Mutating a nanobody against a response regulatory domain

The target was a response regulatory domain-containing protein from a Nitrospirota bacterium.

Target sequence: MSGERILIVEDEAIQGMAAKDVLAKDGYDVMPVPFTGEEAIELIEQSPPDLAIIDITLGDEIDGIQVARHLLKKHKVPIIYLTAHTDDETIDEAKKTEPFGFIYKPCEDRDLLKMVDEALKDTDT

Starting nanobody, numbered sequentially along the chain: QVQLVESGGGLVQAGGSLRLSCTASGRRVIFLAVAWFRQAPGKERDRVSAIQGLNGQTWYHDSVKGRFTISRDNAKNTVYLQMNSLKPEDTAVYYCAADRAGVSDNPERYDYWGQGTQVTVSS

Here is the predicted structure of the unmutated complex.
């Protein structure tokens, strides 16, 4: 519970920092919020998180699903996707990474906290 | 692995009521989008009602609005479909379906399905 390392990948800086503040207040060790998928991959390579919250659609060359795939190559880490609105094809691709779940944006602080807590409880290893 | 078990179907006279239940195991229902589909003989499987995971938003097919109510009981990990003012046209096998992402009218989007429960409305 407290102290778990959380990666948040969200290209909207205000939204990413808001999620960081919510989780940090609840005792999580939130990693620096990367601006791009490439920065997210660099952070993962330096020190992997215990859980990742990833916006499916990032505004750059590396999308959120690619970040999740990179993380999962070496680590068994629960993935929670954030999605505003997306087609069935994108959801199908995200499901192949076997995420813990999806949260539709905008999400309430309590809903974010509930899903993070549940995903960390179900982590086996 | 999520498993869904429906119950509450049966034979009822027109104008009557039934409450269907869909109990999930393997995952808390608040983290699932849950939908009720129905399939009458010779017809395609149509979404009747749905409830979105965390936020609890609901959807109803126009043909059942005002008569059917979807709800959930998180403590029992169960989603209900209260069906009032039943008509012979409501006769079908009713299926509970669930998905981790969100509500969809496409049955193929749902990863988990129950076995179905028969609802028969006599005139």

All structures and binding effects here were predicted by a model, and experiments might show something different.

Round 1 put tyrosine in place of the binder's Leu54 in CDR2 and isoleucine in place of Arg100 in CDR3, and the design was predicted to bind far more tightly than the start. Leu54 had rested against target Asp111 and Met115. Tyrosine kept both, reached target Ile103 and hydrogen-bonded to the backbone of target Tyr104. Isoleucine traded a hydrogen bond to the backbone of target Pro99 for packing against Pro99 and Phe102. Both probably covered more nonpolar surface, though neither could be credited alone. This design became the current lead.

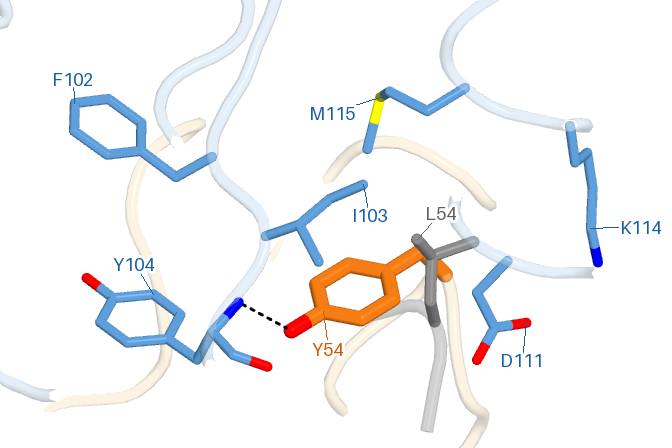
Tyrosine (orange) in place of Leu54 (gray), with target residues including Ile103, Tyr104, Asp111 and Met115 in blue. Only one of the repeated predictions is pictured each time, with dashes for its possible hydrogen bonds; the text follows the consensus of the predictions, so the two can differ.

In round 2, glycine in place of the binder's Ile30 in CDR1 was predicted to tighten binding over the current lead. Isoleucine had leaned on target Lys114, whereas glycine made no lasting contact. Elsewhere, binder Arg109 stopped packing on target Asp88 and no longer held its charge near target Lys95. Less repulsion may have helped, but the local contacts did not explain the gain. The mutation was kept.

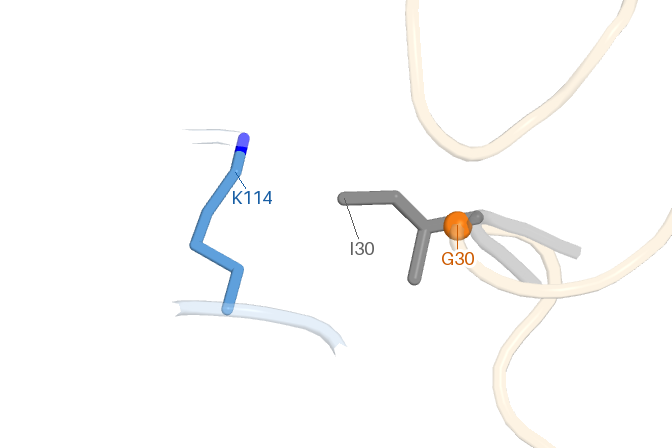
Glycine in place of Ile30, beside target Lys114.

With isoleucine in place of Arg27 in CDR1, the round 3 binder was predicted to bind more weakly than the current lead. Arginine had lain against target Phe100 and hydrogen-bonded to its backbone. Isoleucine, shorter and without a side-chain donor, did neither, and binder Arg109 again approached the like charge of target Lys95. Arg27 stayed.

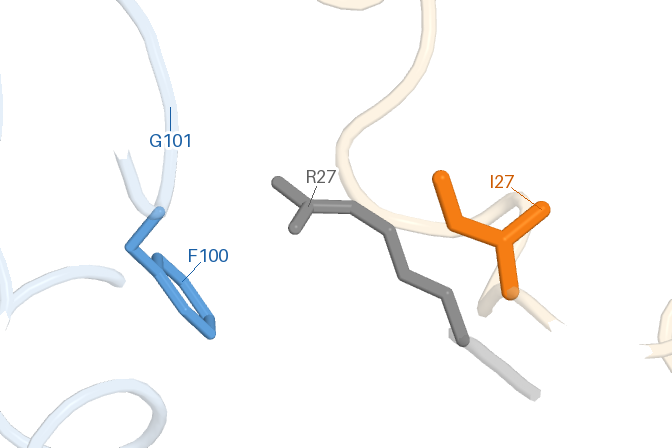
Isoleucine in place of Arg27, with target Phe100 and Gly101.

Round 4 introduced tryptophan in place of the binder's Tyr110 in CDR3, and the design was predicted to bind more tightly. Neither ring made steady contact with the target, so the effect may have come through the shape of the loop. Binder Val103 now met target Tyr104, and binder Ser104 took over from Asn106 in hydrogen-bonding to target Asp88. Binder Arg109 shifted its packing from target Ile91 to Asp88. This design became the current lead.

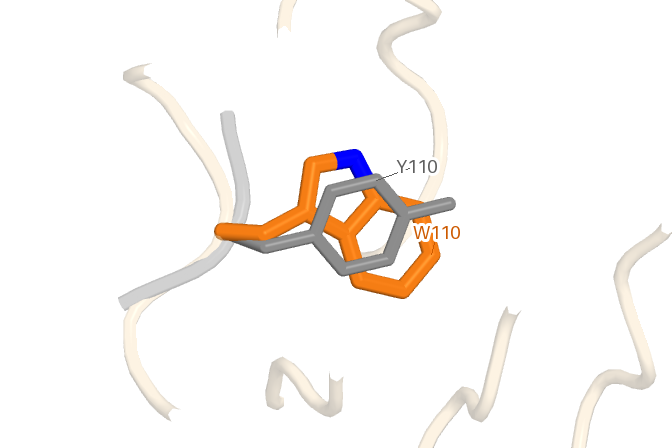
Tryptophan in place of Tyr110, with no target residue near enough to draw.

Arginine in place of the binder's Asn55 in CDR2, in round 5, gave a design predicted to bind far more weakly. Asparagine had only grazed target Asp111, while arginine formed a salt bridge with target Glu108. However, binder Tyr54 moved onto target Lys114 and lost Ile103, Met115 and the hydrogen bond to Tyr104. The new charge pair apparently could not repay the disturbance to its neighbor, and the mutation was dropped.

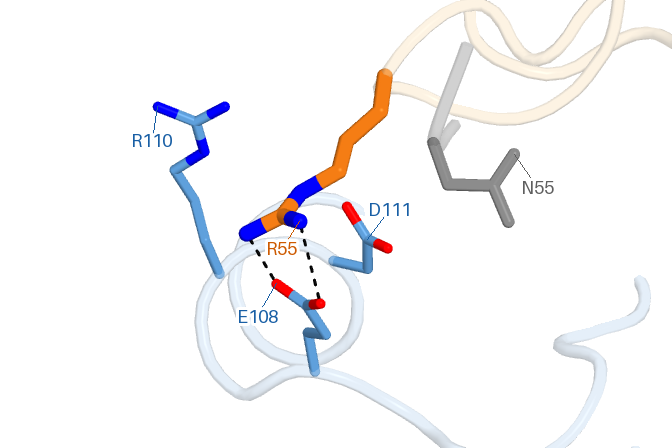
Arginine in place of Asn55, with target Glu108, Arg110 and Asp111.

Round 6 combined asparagine in place of the binder's Tyr54 with glutamine in place of Asn106 in CDR3, and the design was predicted to bind far more weakly. Asn54 retained the backbone hydrogen bond and most of tyrosine's partners but lost target Met115, while binder Gln52 gained contact with target Tyr104. Position 106 just brushed target Asp88 before and after. Loss of the large ring was the likelier cause, although it was not tested alone. Neither mutation was kept.

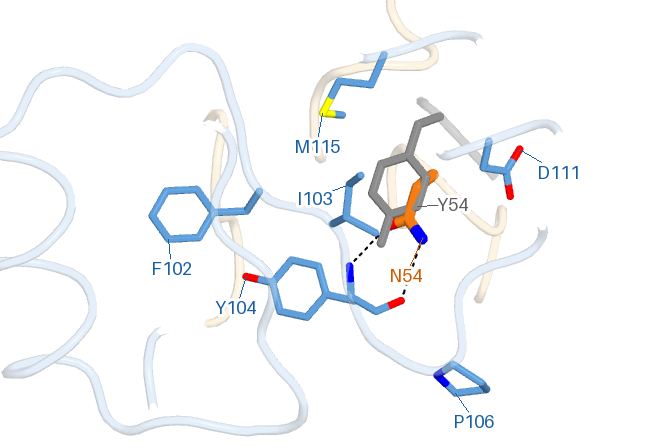
Asparagine in place of Tyr54, with target Ile103, Tyr104, Asp111 and Met115.

In round 7, a binder with leucine in place of Arg27 and methionine in place of Tyr54 was predicted to bind far more weakly. Leucine lost hold of target Phe100. Methionine lay against the target helix at Asp111, Lys114 and Met115, but gave up the strand residues Ile103 and Tyr104, including the hydrogen bond. Either loss could have mattered, and the current lead stood.

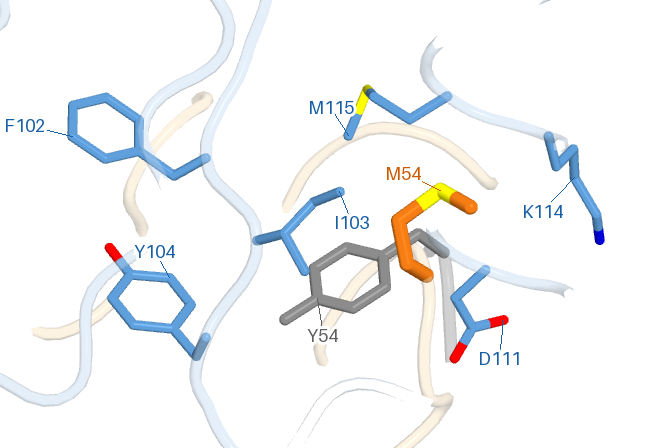
Methionine in place of Tyr54, with target Ile103, Tyr104, Asp111, Lys114 and Met115.

Round 8 paired asparagine in place of the binder's Tyr54 with threonine in place of Asn55, and predicted binding was far weaker. As in round 6, Asn54 kept the hydrogen bond without reaching target Met115, and binder Gln52 met target Tyr104. Threonine exchanged a glancing contact with target Asp111 for equally faint ones with Tyr104 and Pro106. Together, the two rounds suggested that the hydrogen bond could not stand in for the whole tyrosine. Both mutations were discarded.

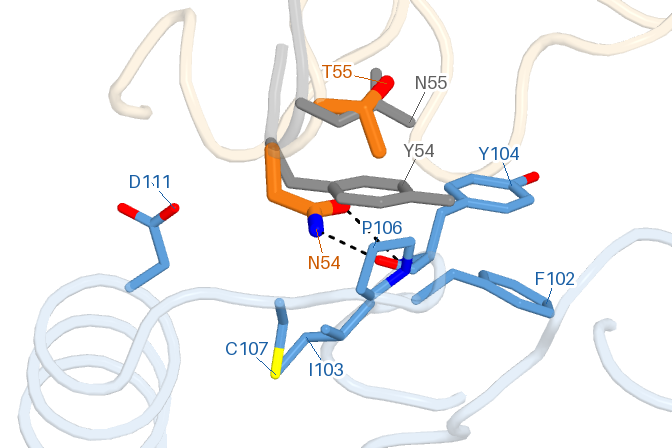
Asparagine in place of Tyr54 and threonine in place of Asn55, with the old binder overlaid on the new pose near target Ile103, Tyr104, Pro106 and Asp111.

Tyrosine in place of the binder's Arg109 in CDR3 left predicted binding about the same in round 9. Arginine had formed salt bridges with target Asp88 and Asp92. Tyrosine lost these but still lay against both residues, and the backbone hydrogen bond to target Lys95 survived. The bridges may have been worth little, as often happens where water competes for surface charges. The current lead was retained.

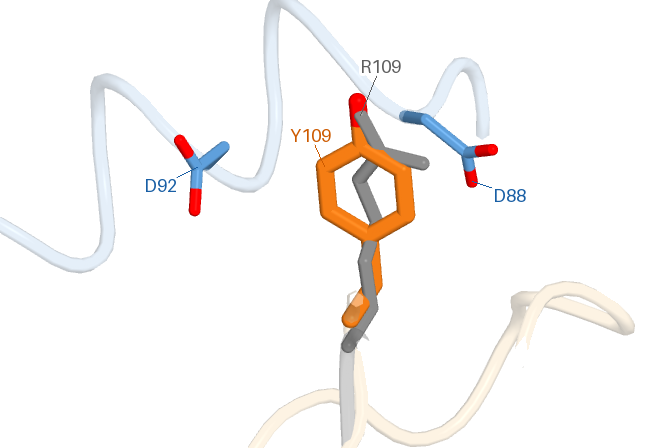
Tyrosine in place of Arg109, with target Asp88 and Asp92.

Round 10 put glycine in place of Val103 and phenylalanine in place of Arg109, both in the binder's CDR3, and the design was predicted to bind about as tightly as the current lead. Phenylalanine behaved as tyrosine had. Glycine scarcely reached target Tyr104, where valine had packed, and binder Ala101 lost its backbone hydrogen bond to that residue. The contacts did not explain why these losses were tolerated. Neither mutation was carried forward.

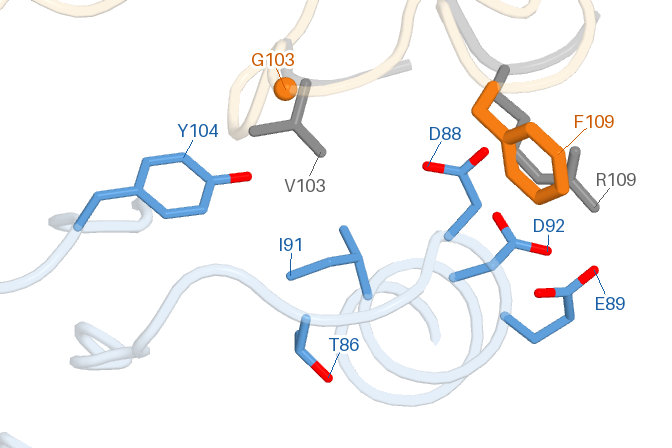
Glycine in place of Val103 and phenylalanine in place of Arg109, with target Asp88, Asp92 and Tyr104.

In round 11, leucine in place of the binder's Arg109 made little difference to predicted binding. The salt bridges vanished, while packing on target Asp88 and Asp92 and the backbone bond to Lys95 remained. A replacement here apparently did not need an aromatic ring. Arg109 stayed.

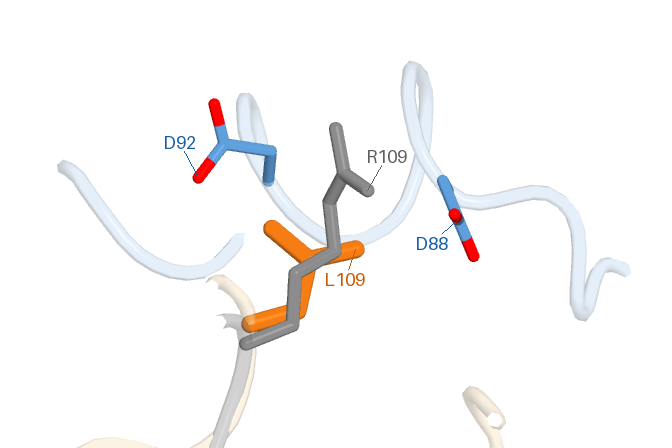
Leucine in place of Arg109, with target Asp88 and Asp92.

With histidine in place of Phe31 in CDR1, the round 12 binder was predicted to bind more weakly. Phenylalanine had spanned Lys114, Met115 and Glu118 on a target helix. Histidine held only Glu118, adding a hydrogen bond to it, and binder Arg27 lost its packing on target Phe100. This patch seemed to favor broad nonpolar cover over an extra polar bond, and Phe31 was retained.

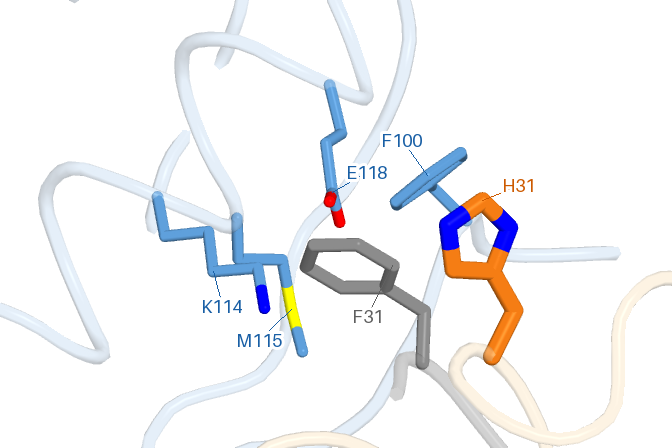
Histidine in place of Phe31, with target Phe100, Lys114, Met115 and Glu118.

Round 13 tried phenylalanine in place of the binder's Arg27, and the design was predicted to bind more weakly. The ring found no stable partner, forfeiting both the packing and the hydrogen bond at target Phe100. Binder Phe31 also lost target Lys114 and Met115, and binder Ile100 lost target Pro99. Like isoleucine and leucine, phenylalanine presumably lacked the long, flexible donor that this site favored. It was not kept.

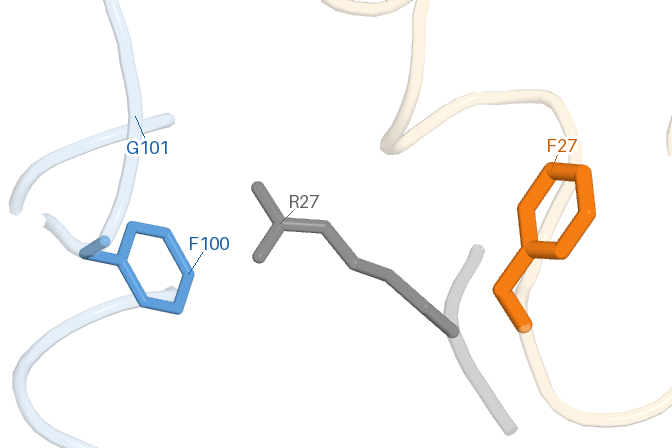
Phenylalanine in place of Arg27, with target Phe100 and Gly101.

Isoleucine in place of the binder's Arg109, in round 14, left predicted binding essentially unchanged. It kept packing on target Asp88 and the backbone bond to Lys95, but lost the salt bridges and all contact with Asp92. Binder Asn106 regained a hydrogen bond to target Asp88. Side-chain identity at 109 again seemed unimportant, and the current lead stood.

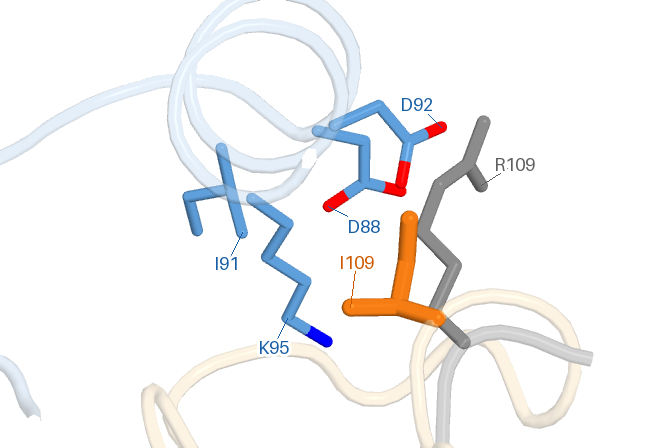
Isoleucine in place of Arg109, with target Asp88, Ile91, Asp92 and Lys95.

In round 15, a binder with isoleucine in place of Ala101 in CDR3 was predicted to bind far more weakly. Alanine had sat against target Phe102 with its backbone hydrogen-bonded to target Tyr104. Isoleucine added packing on target Ile91 and Tyr104 but lost that bond. Binder Ser104 also lost its bond to target Asp88, and binder Arg109 its packing on target Asp92. The branched side chain probably pushed the loop out of position. Ala101 stayed.

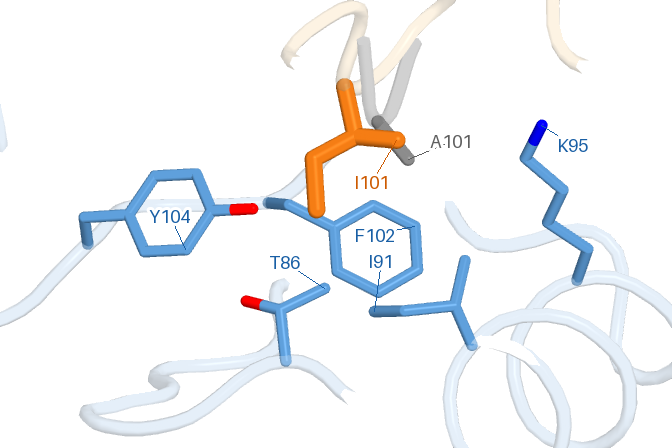
Isoleucine in place of Ala101, with target Ile91, Phe102 and Tyr104.

Round 16 put serine in place of the binder's Asn106, and the design was predicted to bind about as tightly as the current lead. Both small polar residues merely skimmed target Asp88, so there was probably little to gain or lose. The mutation was not adopted.

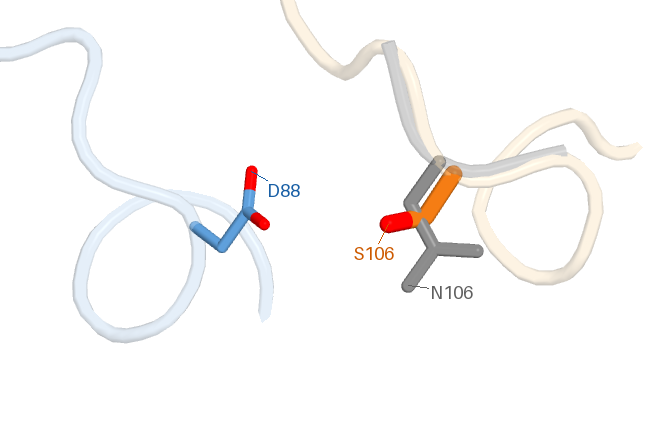
Serine in place of Asn106, beside target Asp88.

The best design overall came from round 4 and carried Gly30, Tyr54, Ile100 and Trp110. It was predicted to bind far more tightly than the start, with a confidently modelled interface.

Final sequence: QVQLVESGGGLVQAGGSLRLSCTASGRRVGFLAVAWFRQAPGKERDRVSAIQGYNGQTWYHDSVKGRFTISRDNAKNTVYLQMNSLKPEDTAVYYCAADIAGVSDNPERWDYWGQGTQVTVSS

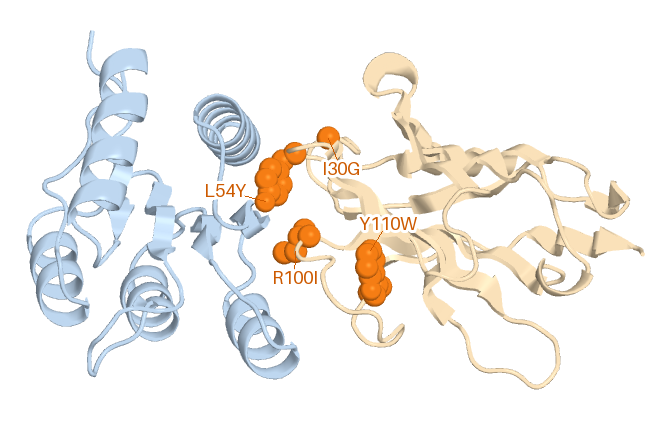
The final complex, with the target in pale blue, the binder in pale orange and side chains that differ from the start as orange spheres.

The predictions favored a binder that covered the target's nonpolar surface while hydrogen-bonding along its Phe100 to Tyr104 stretch. On the binder, that meant arginine at 27 to reach the backbone, a nonpolar ring at 31 against the helix, tyrosine at 54 to span helix and strand, and a small residue at 101. Hydrophobic Ile100 fitted this pattern, though it was never tested alone, and Gly30 and Trp110 seemed to help indirectly. Binder Asp99 and Asp111 paired with target Lys95 but were never varied, while positions 106 and 109 tolerated change. The predictions disfavored nonpolar replacements at 27, histidine at 31, bulk at 101, designs that gave up Tyr54, and an arginine at 55 that gained a salt bridge while dislodging that tyrosine.